Editing a nanobody against an ATP synthase subunit

The target is the ATP synthase F1 complex delta/epsilon subunit N-terminal domain-containing protein from the Parcubacteria group.

Target sequence: MLRLIVAQVDKTLFEGEITQVTCPGEMGDLTVLSHHAPLVTPLRAGELKIVDHEGVETYIKVTGGILEVGSNTATILL

Starting nanobody, numbered sequentially rather than by an antibody scheme: QVQLQESGGGLVQAGGSLRLSCAASGSTSSIYAMGWYRQAPGKEREFVAGINVDDIIQYADSVKGRFTISRDNAKNTVYLQMNSLKPEDTAVYYCAVAGRDSARPGRYGLSYVDYWGQGTQVTVSS

All structures and binding effects here are computed predictions, and none is an experimental measurement.

Could Ile56→Leu + Tyr59→Lys boost the binder's affinity over the starting design, our reference?

Result: No, predicted binding falls sharply. In the binder's CDR2, Ile56 rests against target Leu13 and Ile60, while Tyr59 pairs its backbone with target Glu57 and packs against the target's own Tyr59. The variant has no reliable modelled pose, so disturbed hydrophobic packing is only a possible explanation.

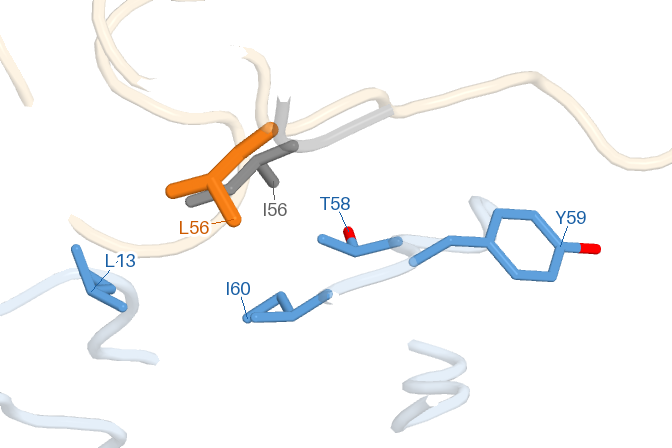
Binder Ile56→Leu is shown near target Leu13, Thr58, Tyr59 and Ile60, with the old side chain gray, the new one orange and target residues blue. Only one of the repeated predictions is pictured each time, with dashes for its possible hydrogen bonds; the text goes by what most predictions agree on, which may be fewer bonds.

What effect does Asp54→Glu + Pro105→Ser + Tyr108→Gly have on recognition of the target?

Result: Predicted recognition suffers greatly. In the reference, binder Asp54 forms a salt bridge with target Lys11. In CDR3, Pro105 lies against target Thr12, and Tyr108 covers target Leu13 and Phe14 while hydrogen bonding to the Leu13 backbone. Removing both rings may cost packing and loosen the loop, but the variant cannot be placed with confidence.

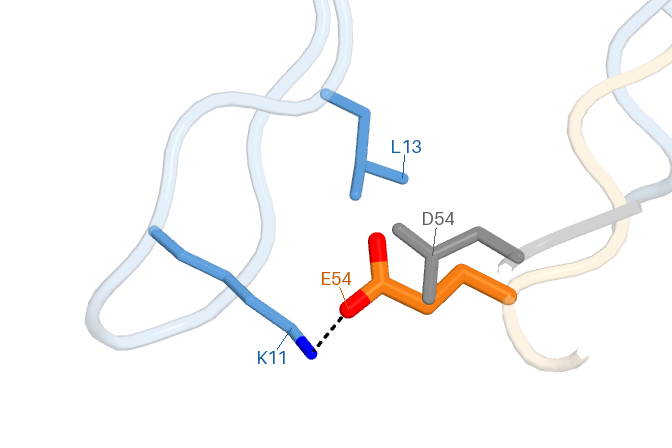
Binder Asp54→Glu is shown with target Lys11 and Leu13.

How would Asp54→Asn + Ile57→Leu + Gly106→Asp change engagement with the target?

Result: Modelled engagement is about the same, and the reference stays. Binder Asn54 replaces the salt bridge to target Lys11 with a hydrogen bond and leans on target Leu13, suggesting that a neutral polar group can serve here. Binder Leu57 keeps the backbone hydrogen bond to target Tyr59. Binder Asp106 loses glycine's backbone bond to target Glu15 and only grazes Phe14 and Glu15.

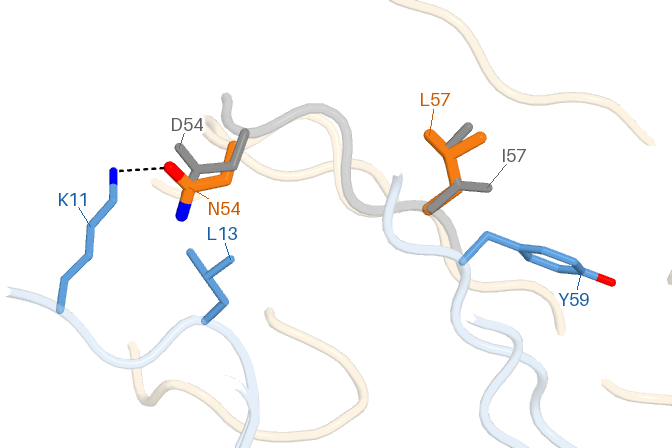
Binder Ile57→Leu and Asp54→Asn appear beside target Lys11, Leu13 and Tyr59.

Suppose we only have budget for variants that improve binding. Does Ile56→Tyr + Tyr59→Gln qualify?

Result: It doesn't; predicted binding drops steeply. Binder position 56 gains a bulky ring where isoleucine fits against target Leu13 and Ile60, and position 59 loses the ring that meets target Tyr59. Crowding and lost packing are both plausible, though no dependable pose emerges to show either.

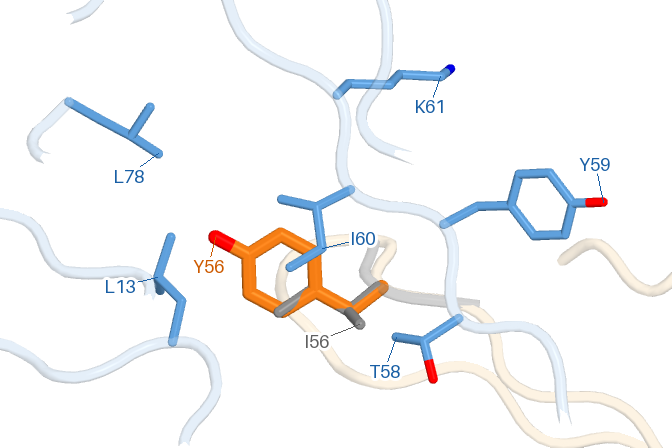
Binder Ile56→Tyr is laid onto the reference pose near target Leu13, Thr58, Tyr59 and Ile60.

Is Ile57→Gln + Tyr59→Met worth synthesizing if our goal is tighter binding?

Result: No, it is predicted to bind worse. Both binder positions keep their backbone hydrogen bonds. Gln57 gains packing against target Tyr59, while Met59 loses it. Contact from a flexible neighbour may be a poor substitute for the aromatic ring.

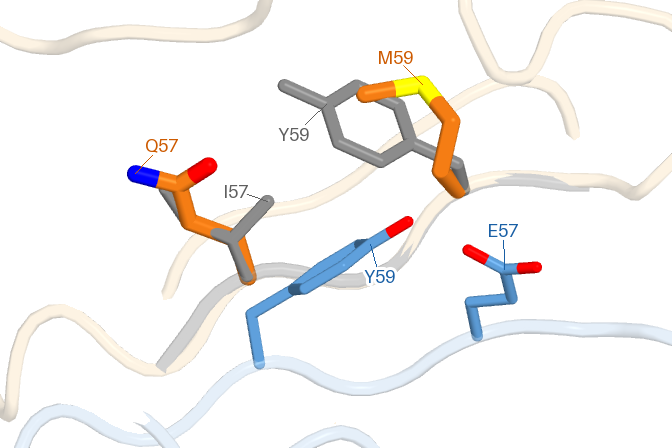
Binder Tyr59→Met and Ile57→Gln are shown with target Glu57 and Tyr59.

Could Asp54→Leu + Gly106→Asn boost affinity?

Result: No, computed binding is far weaker. Binder Leu54 cannot form a salt bridge and only brushes target Lys11 and Leu13. Binder Asn106 rests against target Glu15 without glycine's backbone bond. Since the earlier Asn54 variant gives up that bond too and stays level, leaving Lys11 without its polar partner looks the likelier cause.

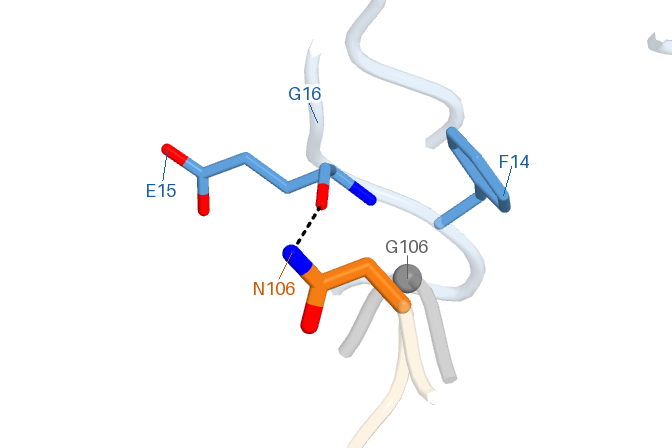
Binder Gly106→Asn appears beside target Phe14, Glu15 and Gly16.

What does Ile57→Thr + Gly99→Leu do to recognition?

Result: Predicted recognition improves, and this variant becomes the reference. Binder Thr57 makes the same backbone bond to target Tyr59 as isoleucine, and CDR3 position 99 has no lasting target contact before or after. The contacts do not explain the gain, although replacing a flexible glycine could alter the loop's shape.

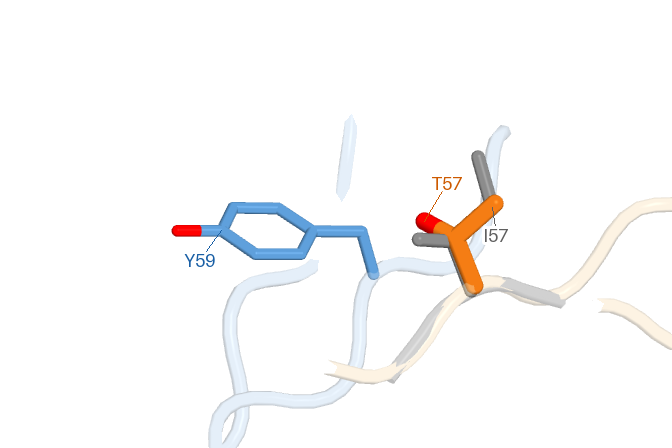
Binder Ile57→Thr is shown with target Tyr59.

How would Thr57→Ile + Ser102→Thr + Asp114→Ser change engagement?

Result: It weakens modelled engagement relative to the new reference. Binder position 57 keeps its backbone bond to target Tyr59, and CDR3 positions 102 and 114 make no stable target contact in either form. Nothing in these contacts accounts for the loss.

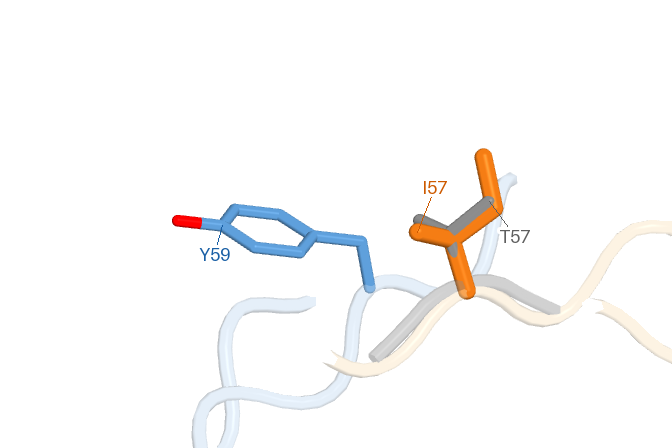
Binder Thr57→Ile appears next to target Tyr59.

With funds only for improved binding, does Ile56→Leu + Tyr59→Arg qualify?

Result: It doesn't; predicted binding goes down. Binder Leu56 keeps target Ile60 but trades Leu13 for Thr58. Binder Arg59 retains the backbone bond and packing, adding a salt bridge to target Glu57 and a hydrogen bond to target Tyr59. Binder Tyr108 also gains packing against target Leu13 and Glu15. However, binder Lys64 loses its own salt bridge to Glu57, so arginine may merely take over an existing partner.

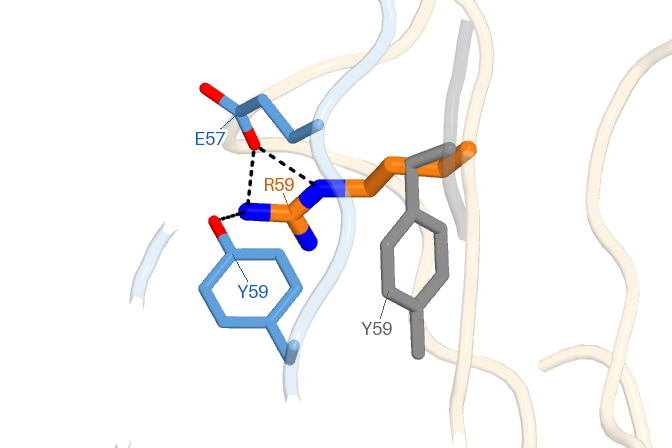
Binder Tyr59→Arg is shown with target Glu57 and Tyr59.

If we want tighter binding, is Ile56→Leu + Thr57→Gln + Tyr59→Met worth making?

Result: No, it is expected to bind far worse. The edits fall in the CDR2 stretch that pairs with the target strand at Glu57 and Tyr59 and covers target Leu13 and Ile60. Gln57 and Met59 already fare poorly together, and Leu56 may add to the disruption, but there is no trustworthy pose to inspect.

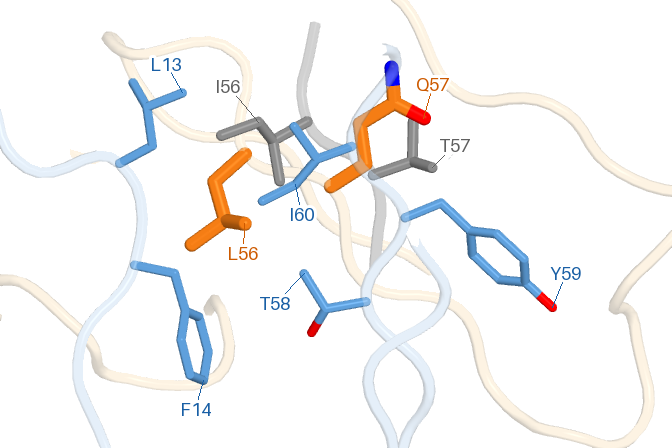
Binder Ile56→Leu and Thr57→Gln appear near target Leu13, Phe14, Thr58, Tyr59 and Ile60.

Could Tyr59→Leu + Gly106→Asp raise affinity?

Result: No, predicted binding declines. Binder Leu59 still bonds to the backbone of target Glu57 and packs against target Tyr59. Binder Gly106 only skims target Glu15 in this reference, and Asp106 has no persistent contact. Because Asp106 also appears in a variant that stays level, suspicion falls on leucine, which lacks tyrosine's broad, flat face.

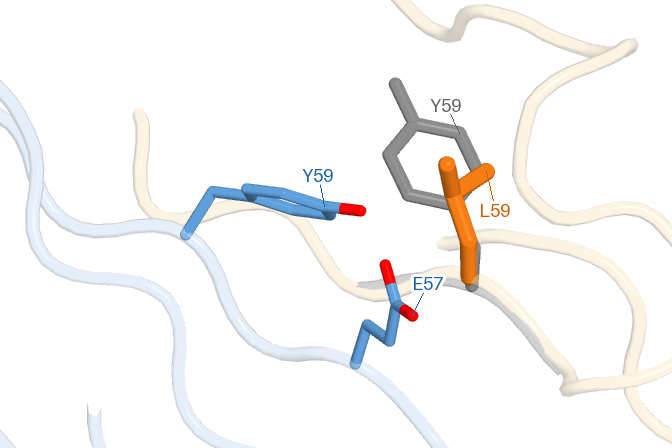
Binder Tyr59→Leu is shown with target Glu57 and Tyr59.

How does recognition respond to Ala33→Ser + Thr57→Ile + Asp114→Ser?

Result: Predicted recognition improves greatly, and this variant becomes the reference. Binder positions 33, in CDR1, and 114 hold no stable target contact before or after, and Ile57 keeps the backbone bond to target Tyr59. The gains appear elsewhere: framework Phe47 now meets target Val56, and binder Pro105 reaches target Leu13 and Phe14.

The same edits at 57 and 114 lose ground when combined with Ser102→Thr. The difference therefore lies in adding Ser33, keeping Ser102, or both, perhaps through an effect on how the loops settle.

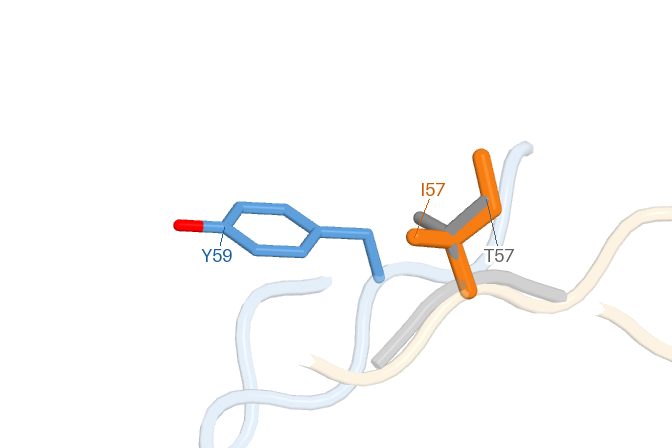
Binder Thr57→Ile is drawn beside target Tyr59.

How would Asp54→Ala + Arg107→Lys change engagement?

Result: It greatly weakens modelled engagement, and no convincing pose emerges. Alanine removes the binder carboxylate that pairs with target Lys11, whereas lysine keeps the charge of a CDR3 residue that hardly reaches target Glu15. As with Leu54, losing the polar partner for Lys11 is the likelier explanation, though the edit is not isolated.

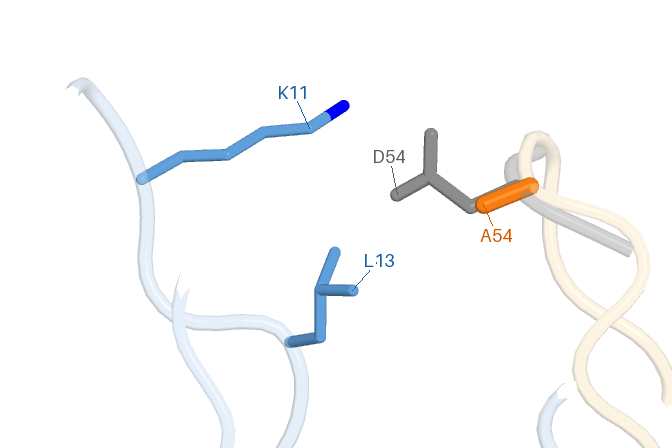
Binder Asp54→Ala is laid onto the reference pose beside target Lys11 and Leu13.

Does Gln58→Thr + Tyr108→Trp qualify for a budget reserved for better binders?

Result: It doesn't; computed binding goes down. Binder Thr58 keeps a hydrogen bond to target Thr58 but loses glutamine's packing there. In this reference, binder Tyr108 hydrogen bonds to target Asp52 and Glu54 and lies against Asp52 and Val56. Tryptophan, larger and lacking the hydroxyl, holds no lasting contact. Binder Phe47 also loses target Val56, and Pro105 loses target Phe14, suggesting a wider disturbance.

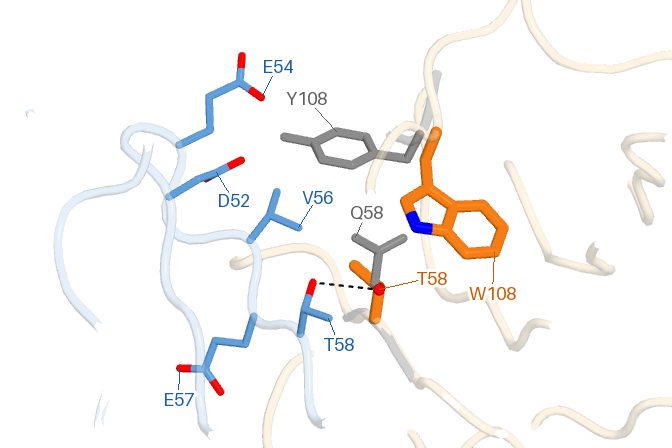
Binder Gln58→Thr and Tyr108→Trp appear with target Asp52, Glu54, Val56, Glu57 and Thr58.

Is Ile56→Leu + Tyr59→Gly + Gly106→Leu worth synthesizing for tighter binding?

Result: No, predicted binding is much worse. The edits reshape the binder side chain on target Leu13 and Ile60, remove the ring against target Tyr59, and add bulk where Gly106 skirts target Leu13 and Phe14. Any could contribute, and the pose is too uncertain to separate them.

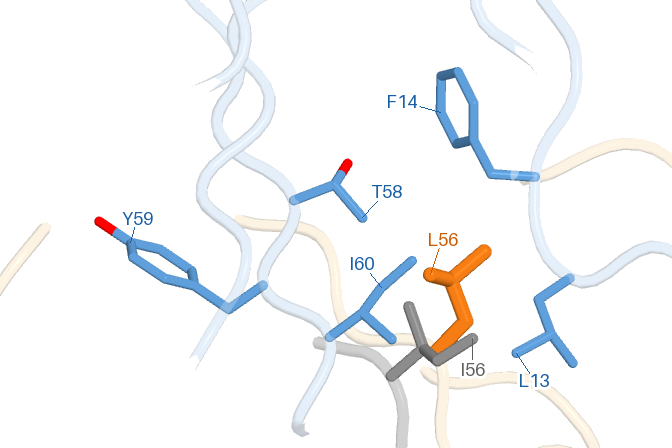
Binder Ile56→Leu is shown near target Leu13, Phe14, Thr58, Tyr59 and Ile60.

Could Ile56→Thr + Tyr59→Phe boost affinity?

Result: No, it is predicted to reduce binding. Binder Phe59 preserves the backbone bond to target Glu57 and the packing against target Tyr59. The smaller, more polar binder Thr56 keeps target Ile60 but loses Leu13. That lost hydrophobic contact is a plausible cause, though tyrosine's hydroxyl may matter too.

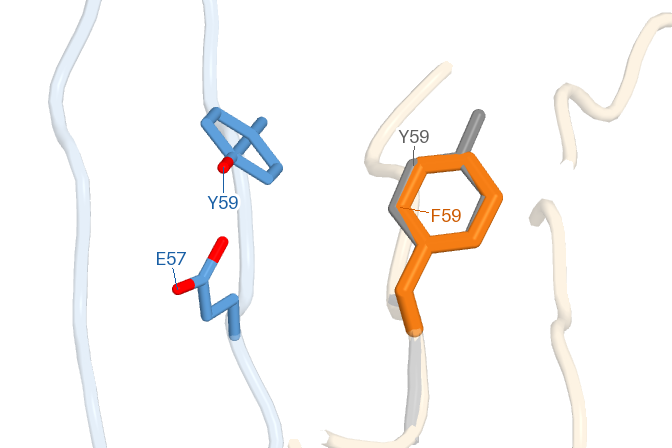
Binder Tyr59→Phe appears beside target Glu57 and Tyr59.

What is the effect of Gly106→Ile + Tyr108→His on recognition?

Result: Predicted recognition suffers badly. Despite its bulk, binder Ile106 only grazes target Leu13, Phe14 and Glu15. Binder His108 keeps a hydrogen bond to target Asp52 but loses the bond to Glu54 and the packing against Asp52 and Val56. Histidine may be too short, and isoleucine may restrict the loop's backbone.

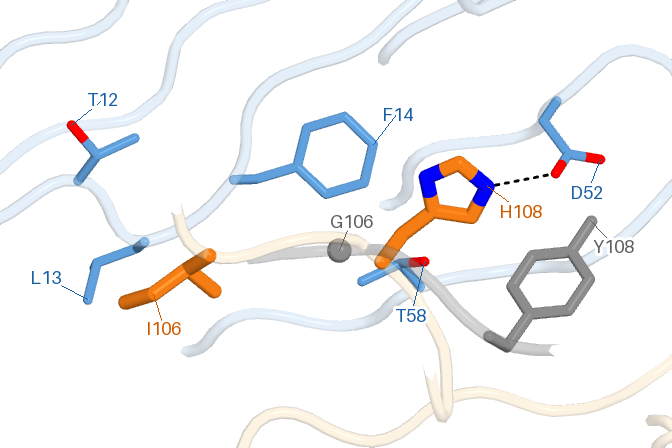
Binder Tyr108→His and Gly106→Ile are shown near target Thr12, Leu13, Phe14, Asp52 and Thr58, with the reference binder laid onto the variant's pose.

The best design overall carries Ala33→Ser + Gly99→Leu + Asp114→Ser, with position 57 back to isoleucine, and is predicted to bind far better than the start, through a confidently modelled interface.

Final sequence: QVQLQESGGGLVQAGGSLRLSCAASGSTSSIYSMGWYRQAPGKEREFVAGINVDDIIQYADSVKGRFTISRDNAKNTVYLQMNSLKPEDTAVYYCAVALRDSARPGRYGLSYVSYWGQGTQVTVSS

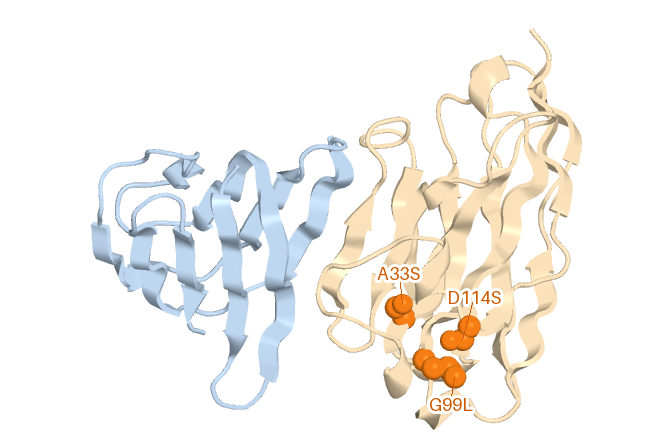
The whole final complex shows the target in pale blue and the binder in pale orange, with side chains that differ from the start as orange spheres.

What, then, does this target want from a binder? The predictions favor backbone pairing from binder positions 57 and 59 to target Tyr59 and Glu57. Position 57 keeps that bond with several side chains. Around it, they favor hydrophobic Ile56 spanning target Leu13 and Ile60, the long polar Gln58 against target Thr58, aromatic Tyr59 against target Tyr59, and a short hydrogen bond acceptor at 54, aspartate or perhaps asparagine, for target Lys11. Framework Phe47, Asp61 and Lys64 meet target Val56, Gly55 and Glu57, respectively.

In CDR3, they favor Pro105 lying across target Thr12, Leu13 and Phe14 with a backbone bond to Glu15, and Tyr108 offering a ring and a hydroxyl to the target patch of Asp52, Glu54 and Val56.

Because the edits come in groups, the cautions are inferences: avoid nonpolar residues at binder position 54, changing 56 and 59 together, bulky hydrophobic residues at 106, and replacing Tyr108. The predictions favor keeping the contacting side chains and varying loop residues that lack direct target contact, where all the retained edits lie.